# Editing a nanobody against a RelE/StbE-family toxin

The target is a bacterial type II toxin-antitoxin system mRNA interferase toxin of the RelE/StbE family, and the binder is a nanobody. Each chain is numbered sequentially.

Target sequence: MAFLLADSFQASLEKLNGDEQKAAKLAAFELQINPANPGLQCHRLDNIKDKNFWSARASRDIRLIFHRVEGSVMLCYVGHHDPLLRLGLASQDRNPSCNRPGPDR

Starting nanobody: QVQLVESGGGLVQAGGSLRLSCAVSGRTAETLALGWFRQAPGKEREFVATITTLSDSTLYADSVKGRFTISRDTAKNMVFLQMNSLKIEDTALYYCAVETVLTDSTPRDPNGYDYWGQGTQVTVSS

Predicted starting complex, target first:
């Protein structure tokens, strides 16, 4: 199982305060080990053309957005759970992009 | 800075049991997971088990699943490895480790863990 951190995830994480970052990191690590943990409330994002995007709960106000395909999970974004986060994903994303660190980077 | 001190190693006959302890101290607030690794002479350090701090979710190497149990006491900042049905191939230096930084490494990869203890020797005899 590959577990990857996209550049977009790192950038969005840096915008959170210290307590929010800690919650995000704890949830991200739990997602690696036990994605079925009920506290993560993992669910697919159904309003996006790419059906491989998922959301997990890091705290009341903080969500992780990740992309899951065969044997691979990439953390794409983390942010406040408000209409603006949902609108941002929807407006970008009939096909959301996730800035994966790659050879070019 | 995090400090880790293992204890509980020793000599035990095959089929026997042993419980390892690891005392964790220092700046422990950022700890994401705690794990046990082992290294036999001439071999690479091998993943044994890990436990998350969020919900005590566990992961085991296939070679120890069903025989070893990782647990922790959050009030005492201790992590434990209960080892049952020990085999000669379990002979190794056992290390406690913590991960405080989220990385691309899997929980099975020793490179994802940023603080390490000195190790405690476990020797299983026939």
């Amino acid at each position: 199982m590959a577990f990857l951190l996209a550049d977009s995830f790192q950038a969005s994480l840096e915008k959170l305060n210290g307590d929010e970052q800690k919650a995000a990191k704890l949830a991200a690590f739990e997602l690696q080990i036990n994605p079925a943990n009920p506290g993560l409330q993992c669910h697919r994002l159904d309003n996006i053309k790419d059906k491989n995007f998922w959301s997990a709960r890091a705290s009341r106000d903080i969500r992780l957005i990740f992309h899951r395909v065969e044997g691979s999970v990439m953390l794409c974004y983390v942010g406040h759970h408000d209409p603006l986060l949902r609108l941002g994903l929807a407006s970008q994303d009939r096909n959301p992009s996730c800035n994966r660190p790659g050879p070019d980077r | 800075q995090v400090q880790l001190v293992e204890s509980g190693g020793g000599l035990v006959q095959a089929g026997g049991s042993l419980r390892l302890s690891c005392a964790v101290s220092g700046r422990t607030a950022e700890t994401l997971a705690l794990g046990w690794f082992r290294q036999a002479p001439g071999k690479e350090r091998e993943f044994v088990a890990t436990i998350t701090t969020l919900s005590d979710s566990t992961l085991y190497a296939d070679s120890v699943k069903g025989r070893f149990t990782i647990s922790r006491d959050t009030a005492k900042n201790m992590v434990f490895l209960q080892m049952n049905s020990l085999k000669i191939e379990d002979t190794a230096l056992y290390y406690c480790a913590v991960e405080t930084v989220l990385t691309d490494s899997t929980p099975r990869d020793p490179n994802g863990y940023d603080y390490w203890g000195q190790g405690t020797q476990v020797t299983v005899s026939s």

Everything below, structures and outcomes alike, comes from a structure prediction model, and no experiment has tested it.

## Ser57Thr

The first mutation, Ser57Thr in CDR2, gives a poorer predicted binder. In the starting design, Ser57 hydrogen-bonds to the target's Glu30 and Asn34 and rests against Asn34. The variant has no reliably predicted placement, so its own contacts cannot be read. Threonine keeps the hydroxyl but adds a methyl group, and the likely problem is that extra bulk. The starting design remains the working design.

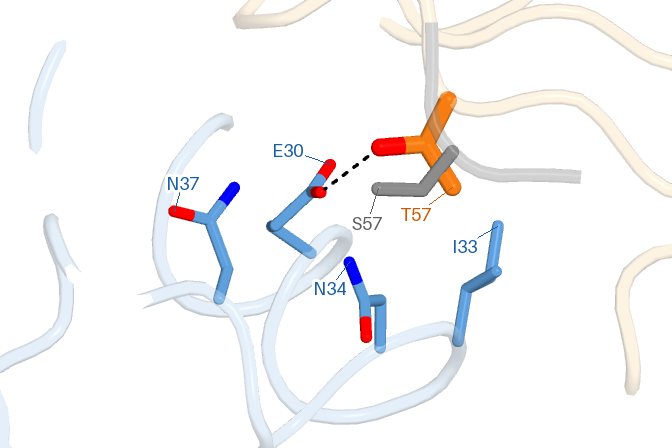
Ser57Thr in close-up, with the original side chain in gray, the new one in orange and target residues Glu30, Ile33, Asn34 and Asn37 in blue. Only one of the repeated predictions is pictured each time, with dashes for its possible hydrogen bonds; the text counts only contacts that most of the models share.

## Ser55Tyr

Ser55Tyr, also in CDR2, comes out far ahead in the prediction. Ser55 is a small polar residue that hydrogen-bonds to the target's Glu30 and Asn37. Tyr55 gives up those hydrogen bonds and instead lies against Glu30, Asn37 and Gly39. The gain probably reflects the much larger surface a tyrosine can bury. It comes despite losses nearby: Ser57 no longer contacts Asn34, and Leu54 no longer touches Glu30. Leu102 in CDR3 picks up a contact with Lys25. The variant becomes the working design.

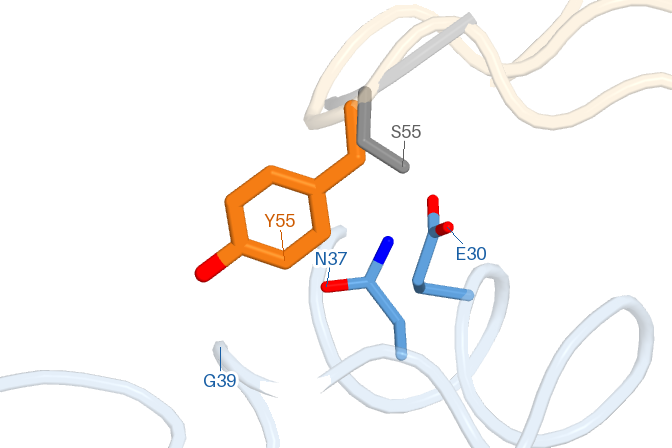
Ser55Tyr in close-up, with target residues Glu30, Asn37 and Gly39.

## Ser57Asn

With Tyr55 in place, Ser57Asn is tried, and the predicted effect is strongly negative. Ser57 now has a single hydrogen bond, to the target's Glu30. Asparagine is polar too, yet the model finds no dependable placement for this variant. Since the side chain can still hydrogen-bond, its larger size is the more likely fault, in line with the earlier threonine result. The working design stays as it was.

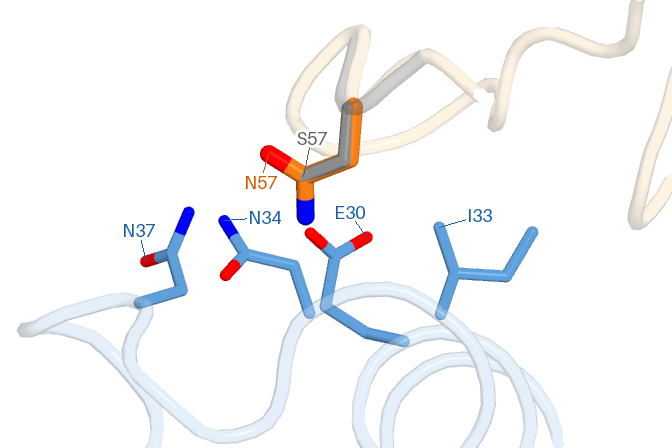
Ser57Asn laid onto the earlier design's pose, with target residues Glu30, Ile33, Asn34 and Asn37.

## Leu32Val

Leu32Val, in CDR1, is a poorer predicted binder. Leu32 sits against the target's Lys25, Leu26 and Phe29, and Val32 touches the same three residues. The list of contacts therefore doesn't account for the drop. Valine is one carbon shorter, so it may simply fill the space against these helix residues less well. Leu32 is kept.

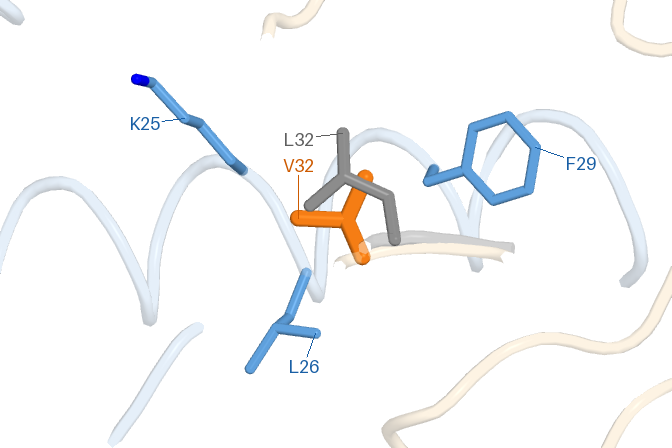
Leu32Val in close-up, with target residues Lys25, Leu26 and Phe29.

## Glu99Tyr

In CDR3, Glu99Tyr comes out ahead in the prediction. Glu99 lies against the target's Phe29, and so does Tyr99; what changes is the nature of the contact. A charged carboxylate gains little from an aromatic ring, whereas a tyrosine offers an aromatic surface of its own, which is a plausible source of the improvement. The mutation is carried forward, and the working design now has Tyr55 and Tyr99.

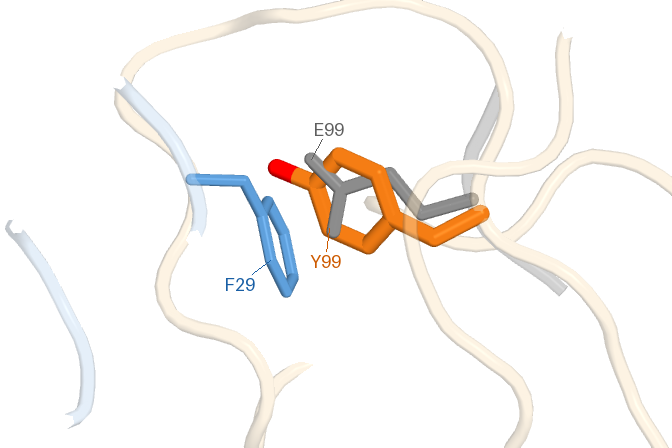
Glu99Tyr in close-up, with target residue Phe29.

## Tyr55Pro

Tyr55Pro returns to the CDR2 position that became tyrosine earlier, and it is a far poorer predicted binder. In the working design, Tyr55 lies against the target's Glu30, Asn37, Gly39 and Leu40, and its side chain hydrogen-bonds to the backbone of Gly39. Proline has neither the aromatic ring nor the hydroxyl, and the model no longer places the variant with confidence. Losing the ring's contacts probably matters, though proline's rigid backbone could also disturb the loop. Tyr55 stays.

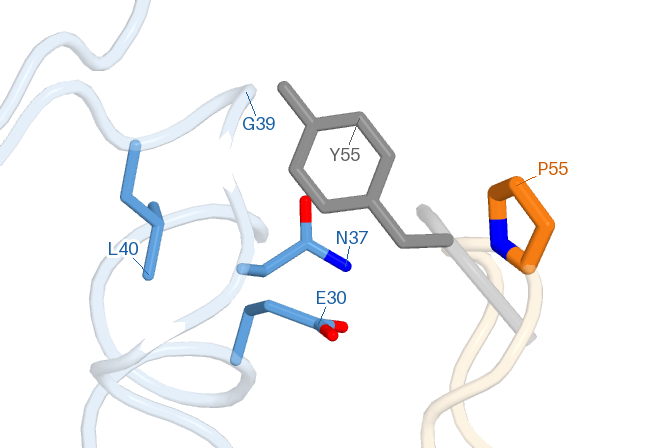
Tyr55Pro laid onto the earlier design's pose, with target residues Glu30, Asn37, Gly39 and Leu40.

## Thr103Leu

Thr103Leu, in CDR3, leaves the prediction about where it was. Thr103 makes only slight contact with the target's Leu5, and Leu103 does little more, grazing Phe3 and Leu5. A greasier side chain is presumably of little use where it buries so little. The working design is unchanged.

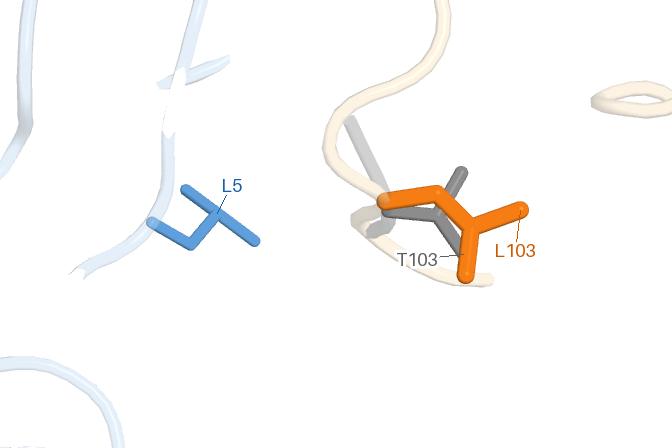
Thr103Leu in close-up, with target residue Leu5.

## Asp104Asn

Next door, Asp104Asn is also predicted to make essentially no difference. Asp104 forms a salt bridge with the target's Arg105. Asn104 has no charge and loses it, but it rests on Leu4 and hydrogen-bonds to the backbone of Leu5. The new contacts may offset the lost one, which would suggest that the salt bridge contributes little here. Asp104 is retained.

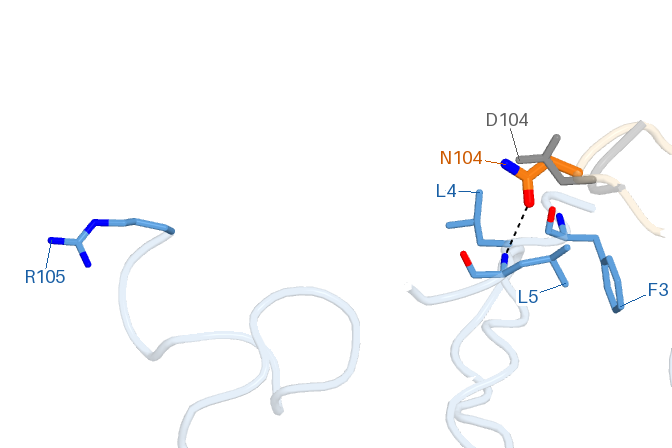
Asp104Asn in close-up, with target residues Phe3, Leu4, Leu5 and Arg105.

## Thr103Asp

Thr103Asp puts a negative charge where leucine was tried before, and again the prediction hardly moves. The light touch on the target's Leu5 becomes an equally light touch on Phe3 and Leu5. Polar, greasy and charged side chains all score alike at this position, as one would expect of a residue at the margin of the interface. The working design keeps Thr103.

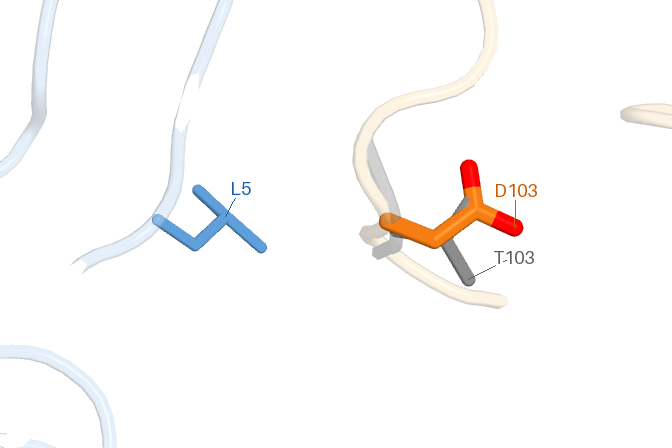
Thr103Asp in close-up, with target residue Leu5.

## Leu54Val

Leu54Val, in CDR2, comes out behind in the prediction. Leu54 lies against the target's Leu26 and Ala27; the smaller Val54 reaches only Leu26. The neighborhood shifts as well. Tyr55 moves onto Leu26 and Ala27 and leaves Asn37 and Gly39, while Thr52 loses its packing against Glu30. The shorter side chain probably fills this greasy patch less well, and the displaced tyrosine may add to the cost. Leu54 is kept.

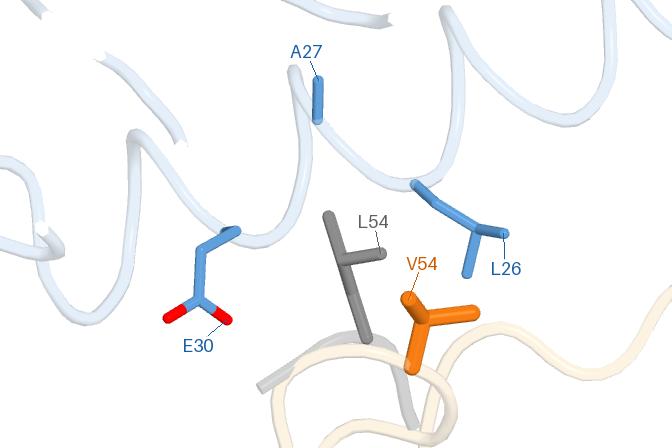
Leu54Val in close-up, with target residues Leu26, Ala27 and Glu30.

## Thr53Trp

Thr53Trp introduces the largest side chain of all into CDR2, with no real change in the prediction. Thr53 has only a faint contact with the target's Leu26, and Trp53 has the same. Tyr55 loses its contact with Leu40 along the way. The big aromatic ring evidently finds little target surface in the model, so its size brings no benefit. The working design carries on with Thr53.

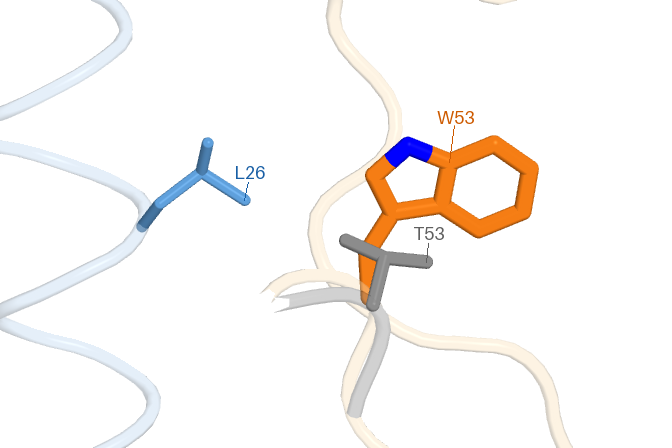
Thr53Trp in close-up, with target residue Leu26.

## Leu32Glu

Leu32Glu tests a charge at the CDR1 position where valine was tried, and the predicted effect is strongly negative. Leu32 sits against the target's Lys25, Leu26 and Phe29; with Glu32, the model cannot settle on a pose. The nearby lysine might have welcomed a negative charge, but burying a carboxylate beside leucine and phenylalanine is likely to cost more. Leu32 stays.

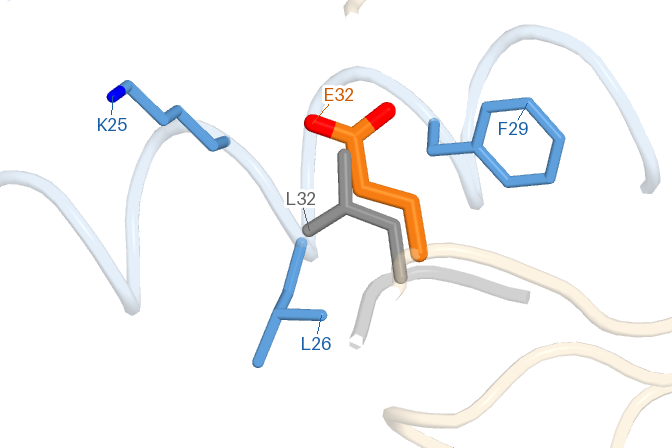
Leu32Glu in close-up, with target residues Lys25, Leu26 and Phe29.

## Leu102Phe

Leu102Phe, in CDR3, is a poorer predicted binder. Leu102 nestles among the target's Leu5, Phe9, Lys25 and Ala28. Phe102 keeps three of these, loses Phe9, and gains Phe29 and Leu75. By count it has more neighbors, so the contacts don't explain the result; perhaps the bulkier ring fits less comfortably in a space that suits leucine. The working design is unchanged.

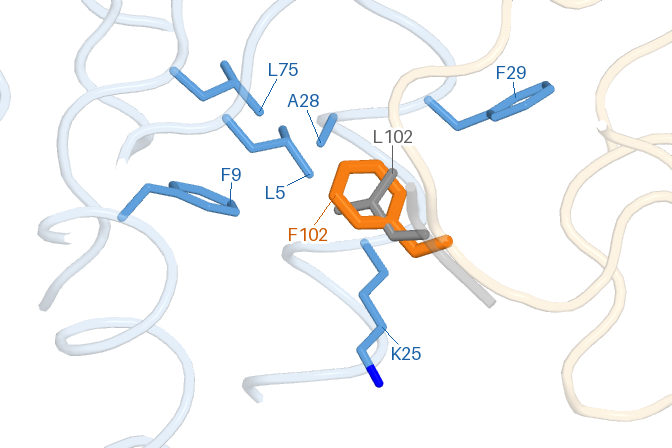
Leu102Phe in close-up, with target residues Leu5, Phe9, Lys25, Ala28, Phe29 and Leu75.

## Asp104Ile

Asp104Ile falls behind in the prediction, unlike the asparagine variant at the same position. The salt bridge to the target's Arg105 goes, and Ile104 lies instead against Leu5, Phe9, Leu13 and Lys25. Elsewhere, Leu59 gains a contact with Ile33, and the backbone of the binder's Ser105 hydrogen-bonds to Gln32. All these additions look favorable on paper, so the contacts leave the decline unexplained. Asp104 remains.

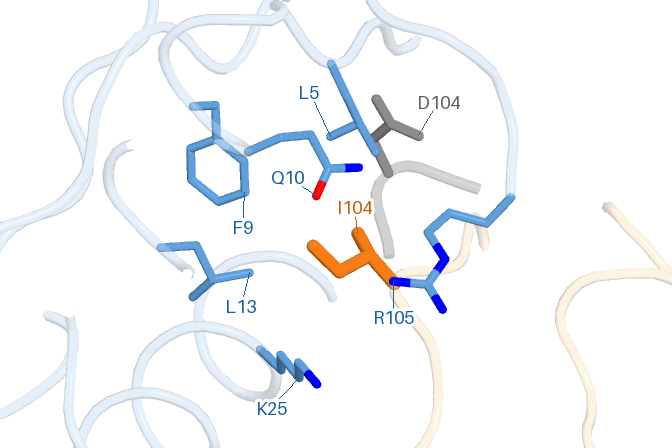
Asp104Ile, with the old binder laid onto the new pose and target residues Leu5, Phe9, Gln10, Leu13, Lys25 and Arg105.

## Thr52His

Thr52His, in CDR2, is a better predicted binder. Thr52 rests on the target's Phe29, Glu30 and Ile33 and hydrogen-bonds to Glu30. His52 keeps all three packing contacts, adds Leu26, and trades the hydrogen bond to Glu30 for one to the backbone of Leu26. Tyr55 pays for this, losing Asn37, Gly39 and Leu40. The larger, aromatic yet polar histidine probably gains more than the tyrosine gives up. The mutation joins Tyr55 and Tyr99 in the working design.

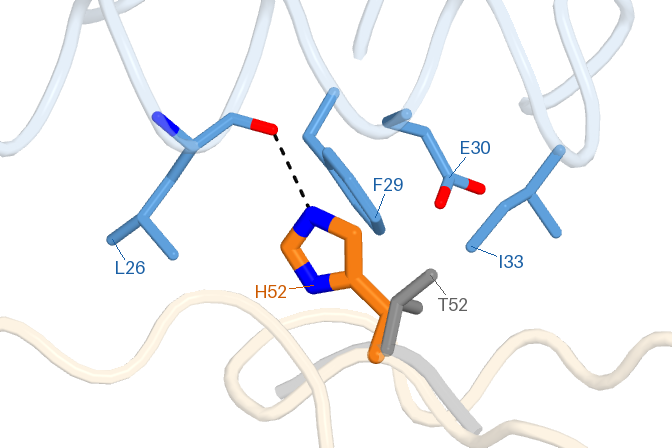
Thr52His in close-up, with target residues Leu26, Phe29, Glu30 and Ile33.

## Asp104Gly

Asp104Gly removes the side chain altogether, and the prediction stays level. In the current working design, Asp104 no longer forms its salt bridge and only brushes the target's Phe3, Leu4 and Leu5. Gly104 brushes Phe3, Leu5 and Gln32. A side chain with so little contact can presumably be dispensed with. Asp104 is kept.

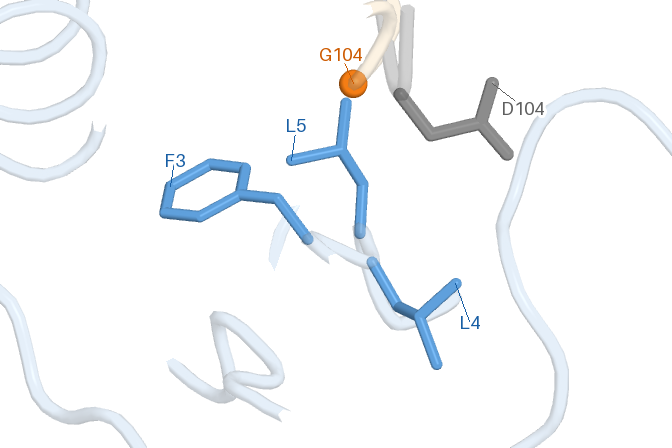
Asp104Gly in close-up, with target residues Phe3, Leu4 and Leu5.

## Ser57Thr on the current design

Ser57Thr is tried again, now alongside His52, Tyr55 and Tyr99, and it is once more a poorer predicted binder. Ser57 hydrogen-bonds to the target's Glu30 and touches Ile33. Thr57 keeps both and also lies against Glu30 and Asn34, while Pro107 in CDR3 loses Gln32. Those gains make the drop hard to explain from contacts alone, though the added methyl may again be crowded. Ser57 stays.

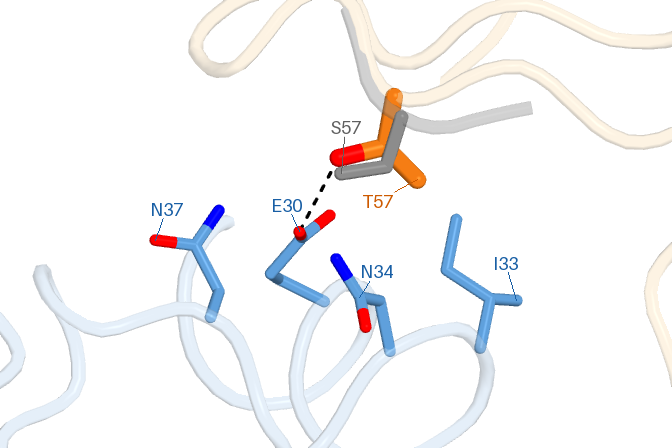
Ser57Thr on the current design, with target residues Glu30, Ile33, Asn34 and Asn37.

## The final design

The best design overall is the one carrying Ser55Tyr/Glu99Tyr/Thr52His, which is predicted to be a far better binder than the starting nanobody.

Final nanobody: QVQLVESGGGLVQAGGSLRLSCAVSGRTAETLALGWFRQAPGKEREFVATIHTLYDSTLYADSVKGRFTISRDTAKNMVFLQMNSLKIEDTALYYCAVYTVLTDSTPRDPNGYDYWGQGTQVTVSS

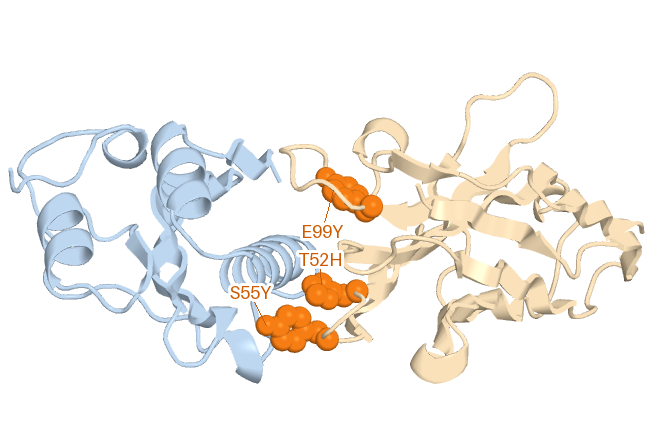
The whole final complex, with the target in pale blue, the binder in pale orange and the side chains that differ from the start as orange spheres.

## What this target wants from a binder

The predictions favor a binder that covers the target's helix around Lys25 to Ile33 with well-fitted greasy and aromatic side chains. Leucine is the best residue tried at 32, 54 and 102. Shortening it to valine hurts at 32 and 54, a charge at 32 hurts much more, and phenylalanine at 102 is no improvement.

Aromatic residues pay off at three positions: tyrosine at 55, tyrosine at 99 against Phe29, and histidine at 52, where polarity also allows a hydrogen bond. Size alone is not enough, since tryptophan at 53 finds little to touch and changes nothing.

Position 57, beside Glu30, favors a small serine; both larger polar replacements do worse. Proline at 55 is best avoided. Positions 103 and 104 tolerate most of what was tried, so they offer little to gain, although isoleucine at 104 is unfavorable for reasons the contacts don't reveal.